# Mutating an antibody Fv against Imm6

The target is the Clostridium immunity protein Imm6: MIIKLDGICENGKAAVALIMSEITLNSIEQHNTEYKFCRDAIDMCWEWLEGGNVNKYEICSLIANDNKCLADITSNTEDDKLGNKYGTIMISVSYVAWQAYNKENNYHYPQYLEIIDDEYLVELIKDLIEIDKFITEEI

The starting Fv, numbered sequentially along each chain: VH: EVQLVESGGGLVQPGGSLRLSCAASGFTSSSHFMHWVRQAPGKGLEWVASINTRTGRASYADSVKGRFTISADTSKNTAYLQMNSLRAEDTAVYYCARFIPNTYGFGSHLAYWGQGTLVTVSS VL: DIQMTQSPSSLSASVGDRVTITCRASQSIYGFVAWYQQKPGKAPKLLIYSNRYLQSGVPSRFSGSRSGTDFTLTISSLQPEDFATYYCQQSFEYPLTFGQGTKVEIK

A model of the two together, with the target as the first chain:
Amino acid sequence: MIIKLDGICENGKAAVALIMSEITLNSIEQHNTEYKFCRDAIDMCWEWLEGGNVNKYEICSLIANDNKCLADITSNTEDDKLGNKYGTIMISVSYVAWQAYNKENNYHYPQYLEIIDDEYLVELIKDLIEIDKFITEEI
Amino acid sequence: EVQLVESGGGLVQPGGSLRLSCAASGFTSSSHFMHWVRQAPGKGLEWVASINTRTGRASYADSVKGRFTISADTSKNTAYLQMNSLRAEDTAVYYCARFIPNTYGFGSHLAYWGQGTLVTVSS
Amino acid sequence: DIQMTQSPSSLSASVGDRVTITCRASQSIYGFVAWYQQKPGKAPKLLIYSNRYLQSGVPSRFSGSRSGTDFTLTISSLQPEDFATYYCQQSFEYPLTFGQGTKVEIK
């Protein structure tokens, strides 16, 4: 499958990443202890995308934070299948954070965001389930 | 066969220059990051420099900043390390290494390494 | 800069032993840790990334774990091919930094 992102605006690409995180979250049972944190993290990213009062530093705090964060959740999960799902959500949130920096023309990323780019988004799409025709046909 | 091959090492006097090359082949997925890591004889590993080959943005260890320049030629799948004003403490085996993204791992882990090229800086 | 303090610097063990190697970060780095194995005259080989993921082709006797800023590489049953030097690495921020290494030797 060939996935091209040419012609999709940057907000559209962020929406694709969030859709991938929604698909991933739907495969996690709601009683899992980290489900609510993941739900809240994805909701915060949607709020940023929709022009709400969320800044790039708040999105970054979902990824790495001394209190609770996706990097800790992913690295501490012993079940490989569940850990991969948390990791995928973390990568999707990281893509949104990267876009938030770019939208402000701020290219002094935290190091862990420097590895993020559109190729990472393409790989994310390839690894999940087949994306409906509407999204893939816009590429 | 995924390969990273370093070349350009050798013996050079202090103050001299060398240019190292790292040729990549056999990679099926795109990777935009190339790294140089060095190891002095009998010592541990030291990160030297990294480049995002898509954007050209580079980062350097403080010990080499202003003296070393990392660059890449994406048409040849090759990264370079220009080393100027070499010092005895730059003596090391220089490895190139590559991060390969996946959709659940994070951090700049170095999945592939070359076999290294020896640089000796000696009077 | 983030310092990675690795211990012990060397250890002696027998085939079949359980071996643990510890790496302590000087600040929170969450799960941004990788572990490498290096044999004499060879390049390092990635074992563990993101603290917990096993690199393709690495035997399941290798595992990574974490408590706060303390990270542990465990070899559950040491094999003859595991005698090597091991390094941890943080990838949370530049400069990327390695631990000092742990040499695992035959007892």

All structures and effects on binding are computer predictions, not measurements.

## Round 1: heavy-chain G107V

Heavy-chain Gly107, in CDR-H3, only grazes target Ile115. Mutation to valine is predicted to be strongly deleterious, so the starting design remains the parent. The variant cannot be placed reliably on the target. The loop may need glycine's small size or backbone freedom.

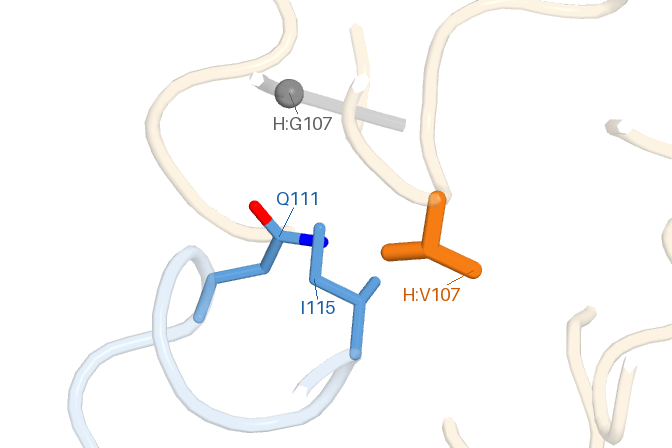
Heavy-chain G107V overlaid on the parent's pose, with the old residue gray, the new one orange, and target Gln111 and Ile115 blue. Throughout, dashed lines are the polar contacts of just the one model drawn; some don't hold up in repeat predictions, and the text doesn't count them.

## Round 2: heavy-chain H32K

In CDR-H1, His32 lightly contacts target Asp117 and Glu119. Lysine is predicted to be neutral and is not adopted. It merely brushes Asp117 and forms no salt bridge, which may be why its positive charge adds nothing.

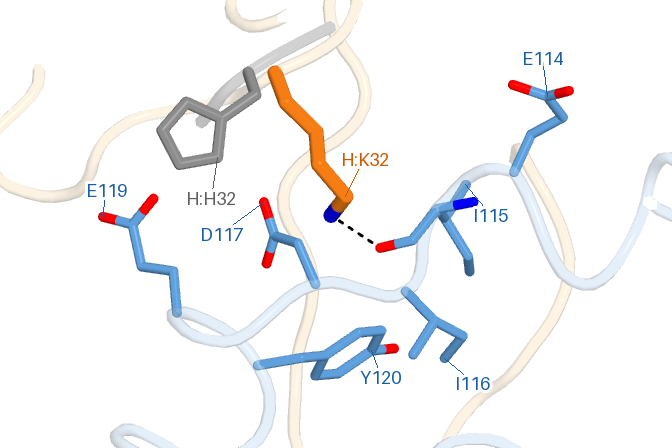
Heavy-chain H32K near target Asp117 and Glu119.

## Round 3: light-chain Y94R

Tyr94 of CDR-L3 rests against target Gln111. Arginine brings a large predicted loss, and the parent stands.

Arg94 keeps that contact and adds a salt bridge to target Glu114. Elsewhere, light-chain Ser28 loses its hydrogen bond to target Asp66, while light-chain Tyr30 gains one to the target's Asn65 backbone. A new charge pair apparently cannot replace the aromatic ring's fit.

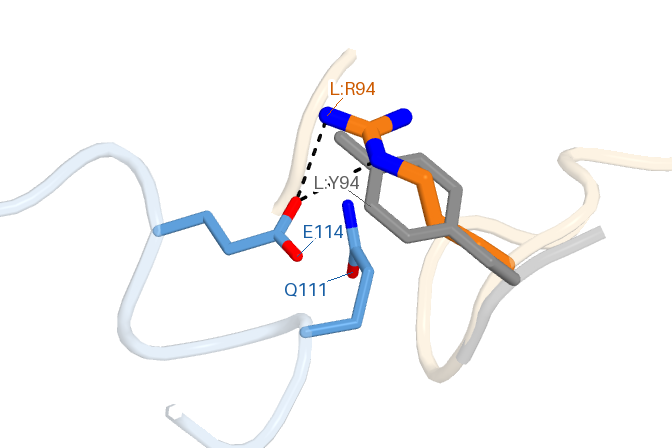
Light-chain Y94R with target Gln111 and Glu114.

## Round 4: light-chain R52Y

Arg52 in CDR-L2 lies against target Ser75, hydrogen-bonds to the backbone of Thr77 and Glu78, and forms a salt bridge with Asp80. Tyrosine is predicted to be highly deleterious and is discarded. No dependable pose emerges, plausibly because tyrosine lacks arginine's charge and multiple hydrogen-bond donors.

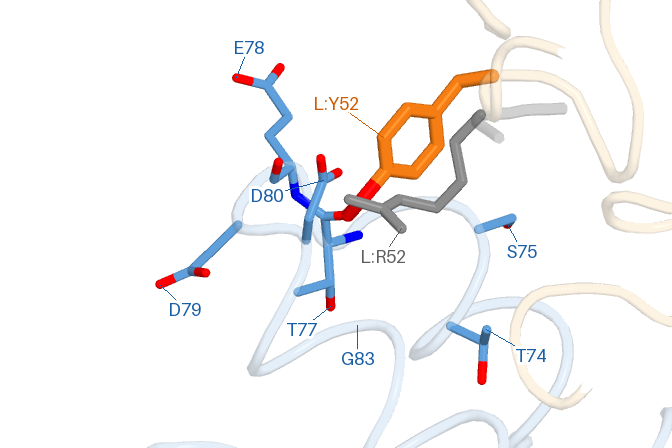
Light-chain R52Y with target Ser75, Thr77, Glu78 and Asp80.

## Round 5: light-chain Y30S

Tyr30 of CDR-L1 covers target Ala64, Asn65, Cys69 and Asp72, and hydrogen-bonds to Asp66. Serine gives a predicted loss, so tyrosine stays.

Ser30 makes only a hydrogen bond to target Asp72, and light-chain Phe92 loses its packing against target Tyr112. The ring's broad surface probably supplies what a hydroxyl alone cannot.

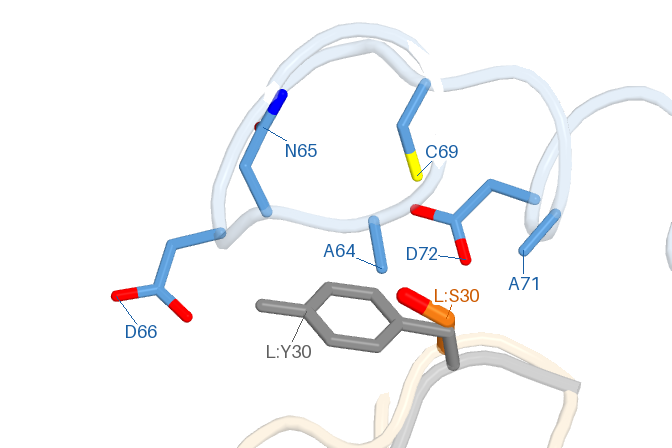
Light-chain Y30S with target Ala64, Asp66, Cys69 and Asp72.

## Round 6: heavy-chain S108N

Ser108 in CDR-H3 hydrogen-bonds to target Gln111. Asparagine is predicted to be beneficial, and this variant becomes the parent.

Asn108 trades that bond for packing against target Ile115, while heavy-chain Ser30 gains a hydrogen bond to target Glu119. The larger side chain may fill the space beside Ile115 better.

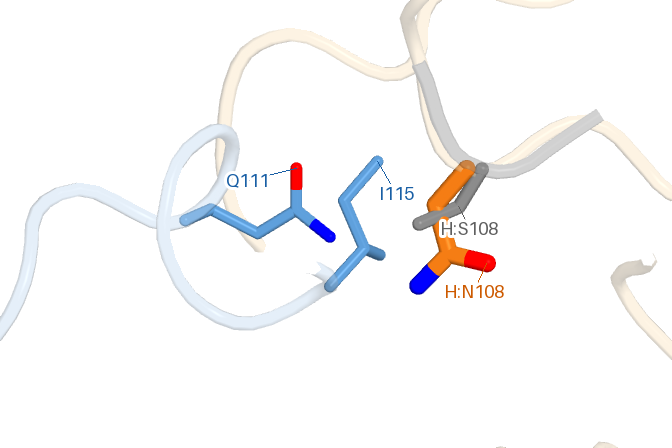
Heavy-chain S108N with target Gln111 and Ile115.

## Round 7: light-chain G31M

Gly31 in CDR-L1 makes marginal contact with target Ala71, Asp72 and Ser75. A large predicted loss follows the change to methionine, leaving the parent unchanged.

Met31 packs against target Ala71, Thr74, Ser75 and Met90. Heavy-chain Phe106 shifts from target Ala71 and Thr74 to Ile91, Tyr112 and Ile115, and heavy-chain Arg54 loses its salt bridge to target Asp117. Methionine seems to compete for a site that CDR-H3 already fills.

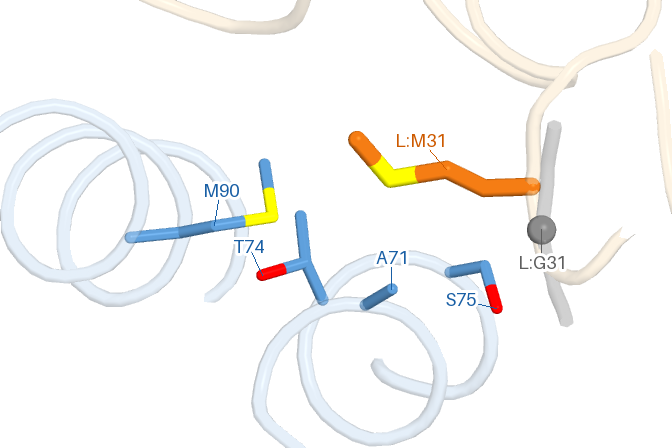
Light-chain G31M with target Ala71, Thr74, Ser75 and Met90.

## Round 8: light-chain F32R and N51S

Phe32 in CDR-L1 sits against target Met90 and Tyr112, while Asn51 in CDR-L2 hydrogen-bonds to the target's Ser75 backbone. Together, the mutations to arginine and serine are predicted to be strongly deleterious, and neither is kept.

The resulting pose is uncertain. A charge on a hydrophobic patch or a lost hydrogen bond could be responsible, but the effects cannot be separated.

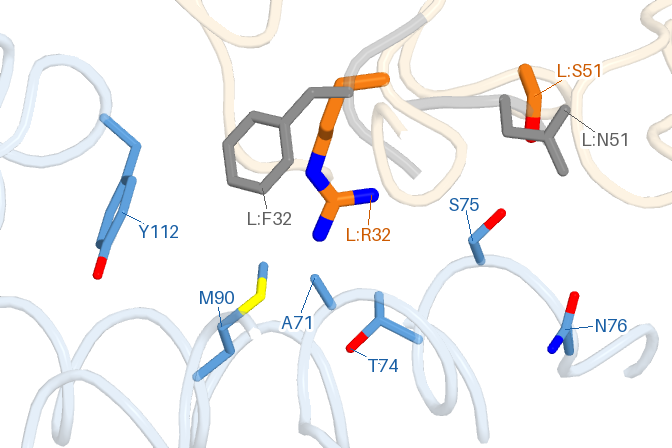
Light-chain F32R and N51S with target Ser75, Met90 and Tyr112.

## Round 9: heavy-chain R57G

Arg57 of CDR-H2 forms a salt bridge with target Glu114 and a hydrogen bond to the Tyr107 backbone. Glycine is predicted to be neutral, and the parent is retained.

Gly57 makes no stable contact, and the bond from heavy-chain Ser30 to target Glu119 also disappears. The contacts do not explain why this costs so little.

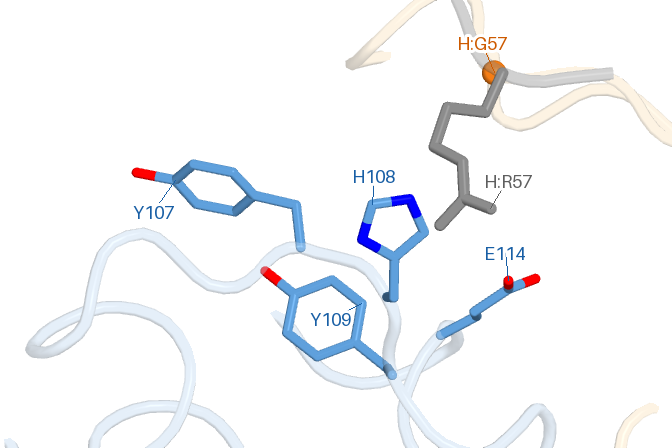
Heavy-chain R57G near target Tyr107 and Glu114.

## Round 10: light-chain Y30V

Light-chain Tyr30 still spans target Ala64, Asn65, Cys69 and Asp72 and bonds to Asp66. With valine the predicted loss is large, and the mutation is dropped.

Val30 touches target Ala64, Ala71 and Asp72 without hydrogen bonding, and light-chain Phe92 loses contact with target Ala64. Like serine, valine probably cannot match tyrosine's combination of reach, surface and polar tip.

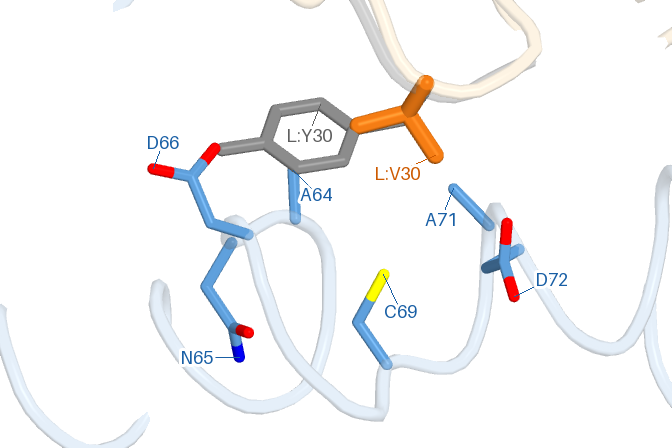
Light-chain Y30V with target Ala64, Asp66, Ala71 and Asp72.

## Round 11: heavy-chain T103Y

Thr103 in CDR-H3 nestles against target Glu123, Leu124 and Asp127, hydrogen-bonding to Asp127 and, through its backbone, to target Thr88. Tyrosine is predicted to be deleterious, so threonine remains.

Tyr103 keeps the packing but loses both bonds. Among other shifts, heavy-chain Ser30 leaves target Glu119 and heavy-chain Arg54 loses its salt bridge to target Asp117. The site appears to suit a compact side chain with its hydroxyl near the backbone.

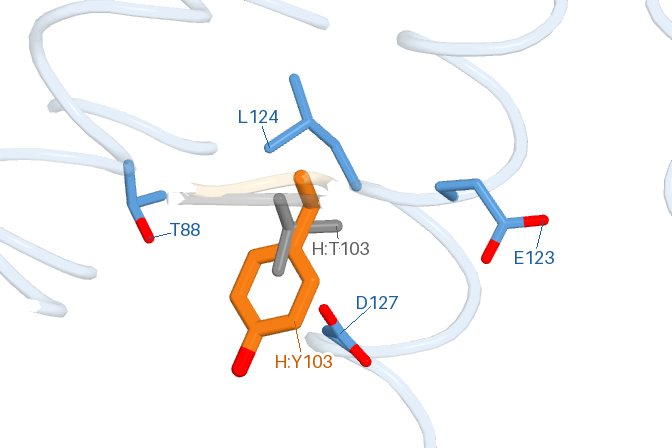
Heavy-chain T103Y with target Thr88, Glu123, Leu124 and Asp127.

## Round 12: light-chain Y53F

Tyr53 in CDR-L2 leans on target Thr74 and hydrogen-bonds to the Gly83 backbone. Removing its hydroxyl yields a predicted gain and a new parent.

Phe53 packs against both target residues. The hydrogen bond may not have repaid the cost of stripping water from the hydroxyl.

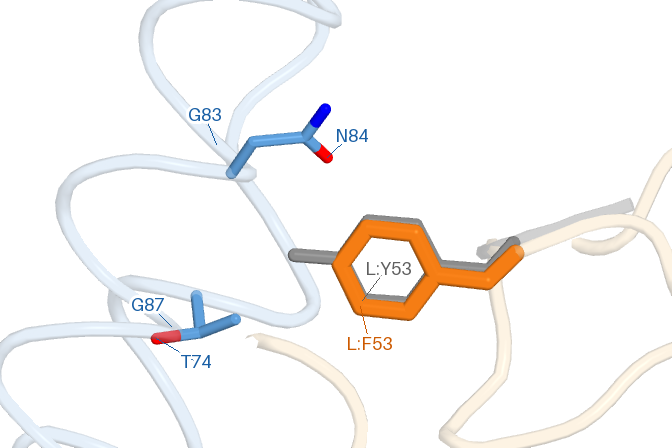
Light-chain Y53F with target Thr74, Gly83 and Asn84.

## Round 13: heavy-chain F33I and R54K

Phe33 in CDR-H1 contacts target Glu114 and Ile115. In the current parent, Arg54 of CDR-H2 only skims target Trp98, Ile116 and Asp117. The pair of mutations is predicted to be beneficial, and both are carried forward.

Ile33 retains the packing, and Lys54 forms a salt bridge with target Asp117. Heavy-chain Asn52 gains a hydrogen bond to target Glu114, while light-chain Arg66 and Glu93 meet target Asn76 and Gln111, respectively. The Fv may settle more closely, though neither mutation can be credited alone.

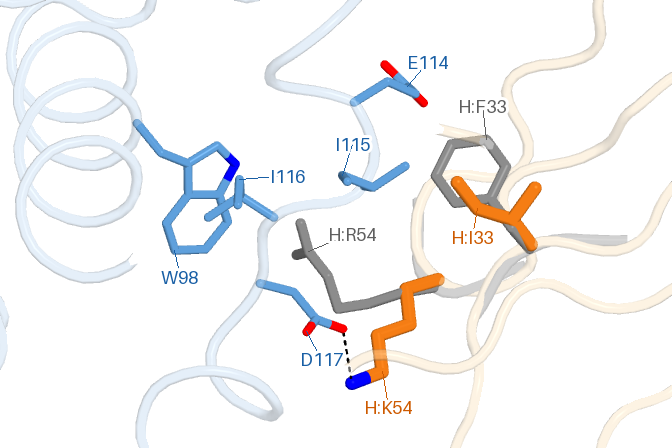
Heavy-chain F33I and R54K with target Glu114, Ile115 and Asp117.

## Round 14: light-chain F92L

Phe92 of CDR-L3 abuts target Tyr112. Leucine is predicted to be neutral and is not taken up. It preserves the contact, suggesting that an aliphatic side chain can serve here too.

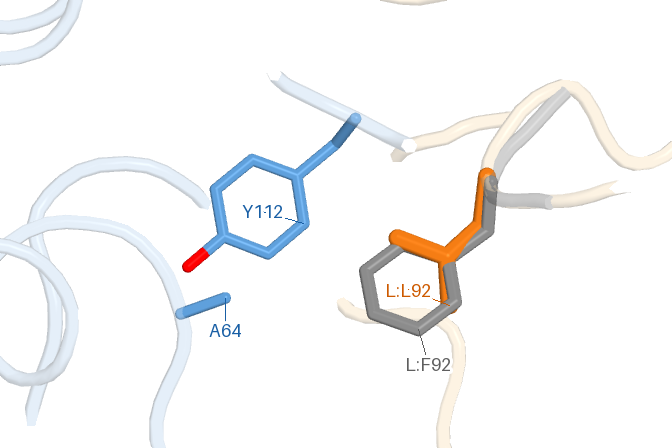
Light-chain F92L with target Ala64 and Tyr112.

## The resulting design

The best design combines heavy-chain F33I, R54K and S108N with light-chain Y53F, for a large predicted gain over the start.

Its sequence: VH: EVQLVESGGGLVQPGGSLRLSCAASGFTSSSHIMHWVRQAPGKGLEWVASINTKTGRASYADSVKGRFTISADTSKNTAYLQMNSLRAEDTAVYYCARFIPNTYGFGNHLAYWGQGTLVTVSS VL: DIQMTQSPSSLSASVGDRVTITCRASQSIYGFVAWYQQKPGKAPKLLIYSNRFLQSGVPSRFSGSRSGTDFTLTISSLQPEDFATYYCQQSFEYPLTFGQGTKVEIK

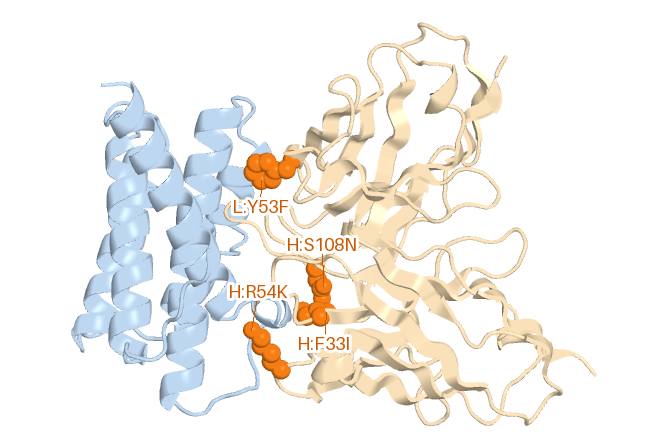
The final complex, with Imm6 pale blue, the Fv pale orange and the mutated side chains as orange spheres.

## What Imm6 wants from a binder

In the light chain, the predictions favor tyrosine at 30 for the surface around target Asp66, arginine at 52 for target Asp80 and the nearby backbone, phenylalanine at 53 against target Thr74 and Gly83, and tyrosine at 94 against target Gln111. Either phenylalanine or leucine suits position 92.

In the heavy chain, they favor a small hydrogen-bonding threonine at 103 beside target Asp127 and asparagine at 108 against target Ile115. Isoleucine at 33 with lysine at 54 suits the target's stretch from Glu114 to Asp117, whereas heavy-chain Arg57 appears dispensable.

The predictions disfavor bulk at heavy-chain Gly107 or light-chain Gly31, and the light-chain F32R and N51S pair. Overall, they favor modest changes that refine the existing fit over new contacts gained by displacing a neighbor or trading a well-placed ring for a charge.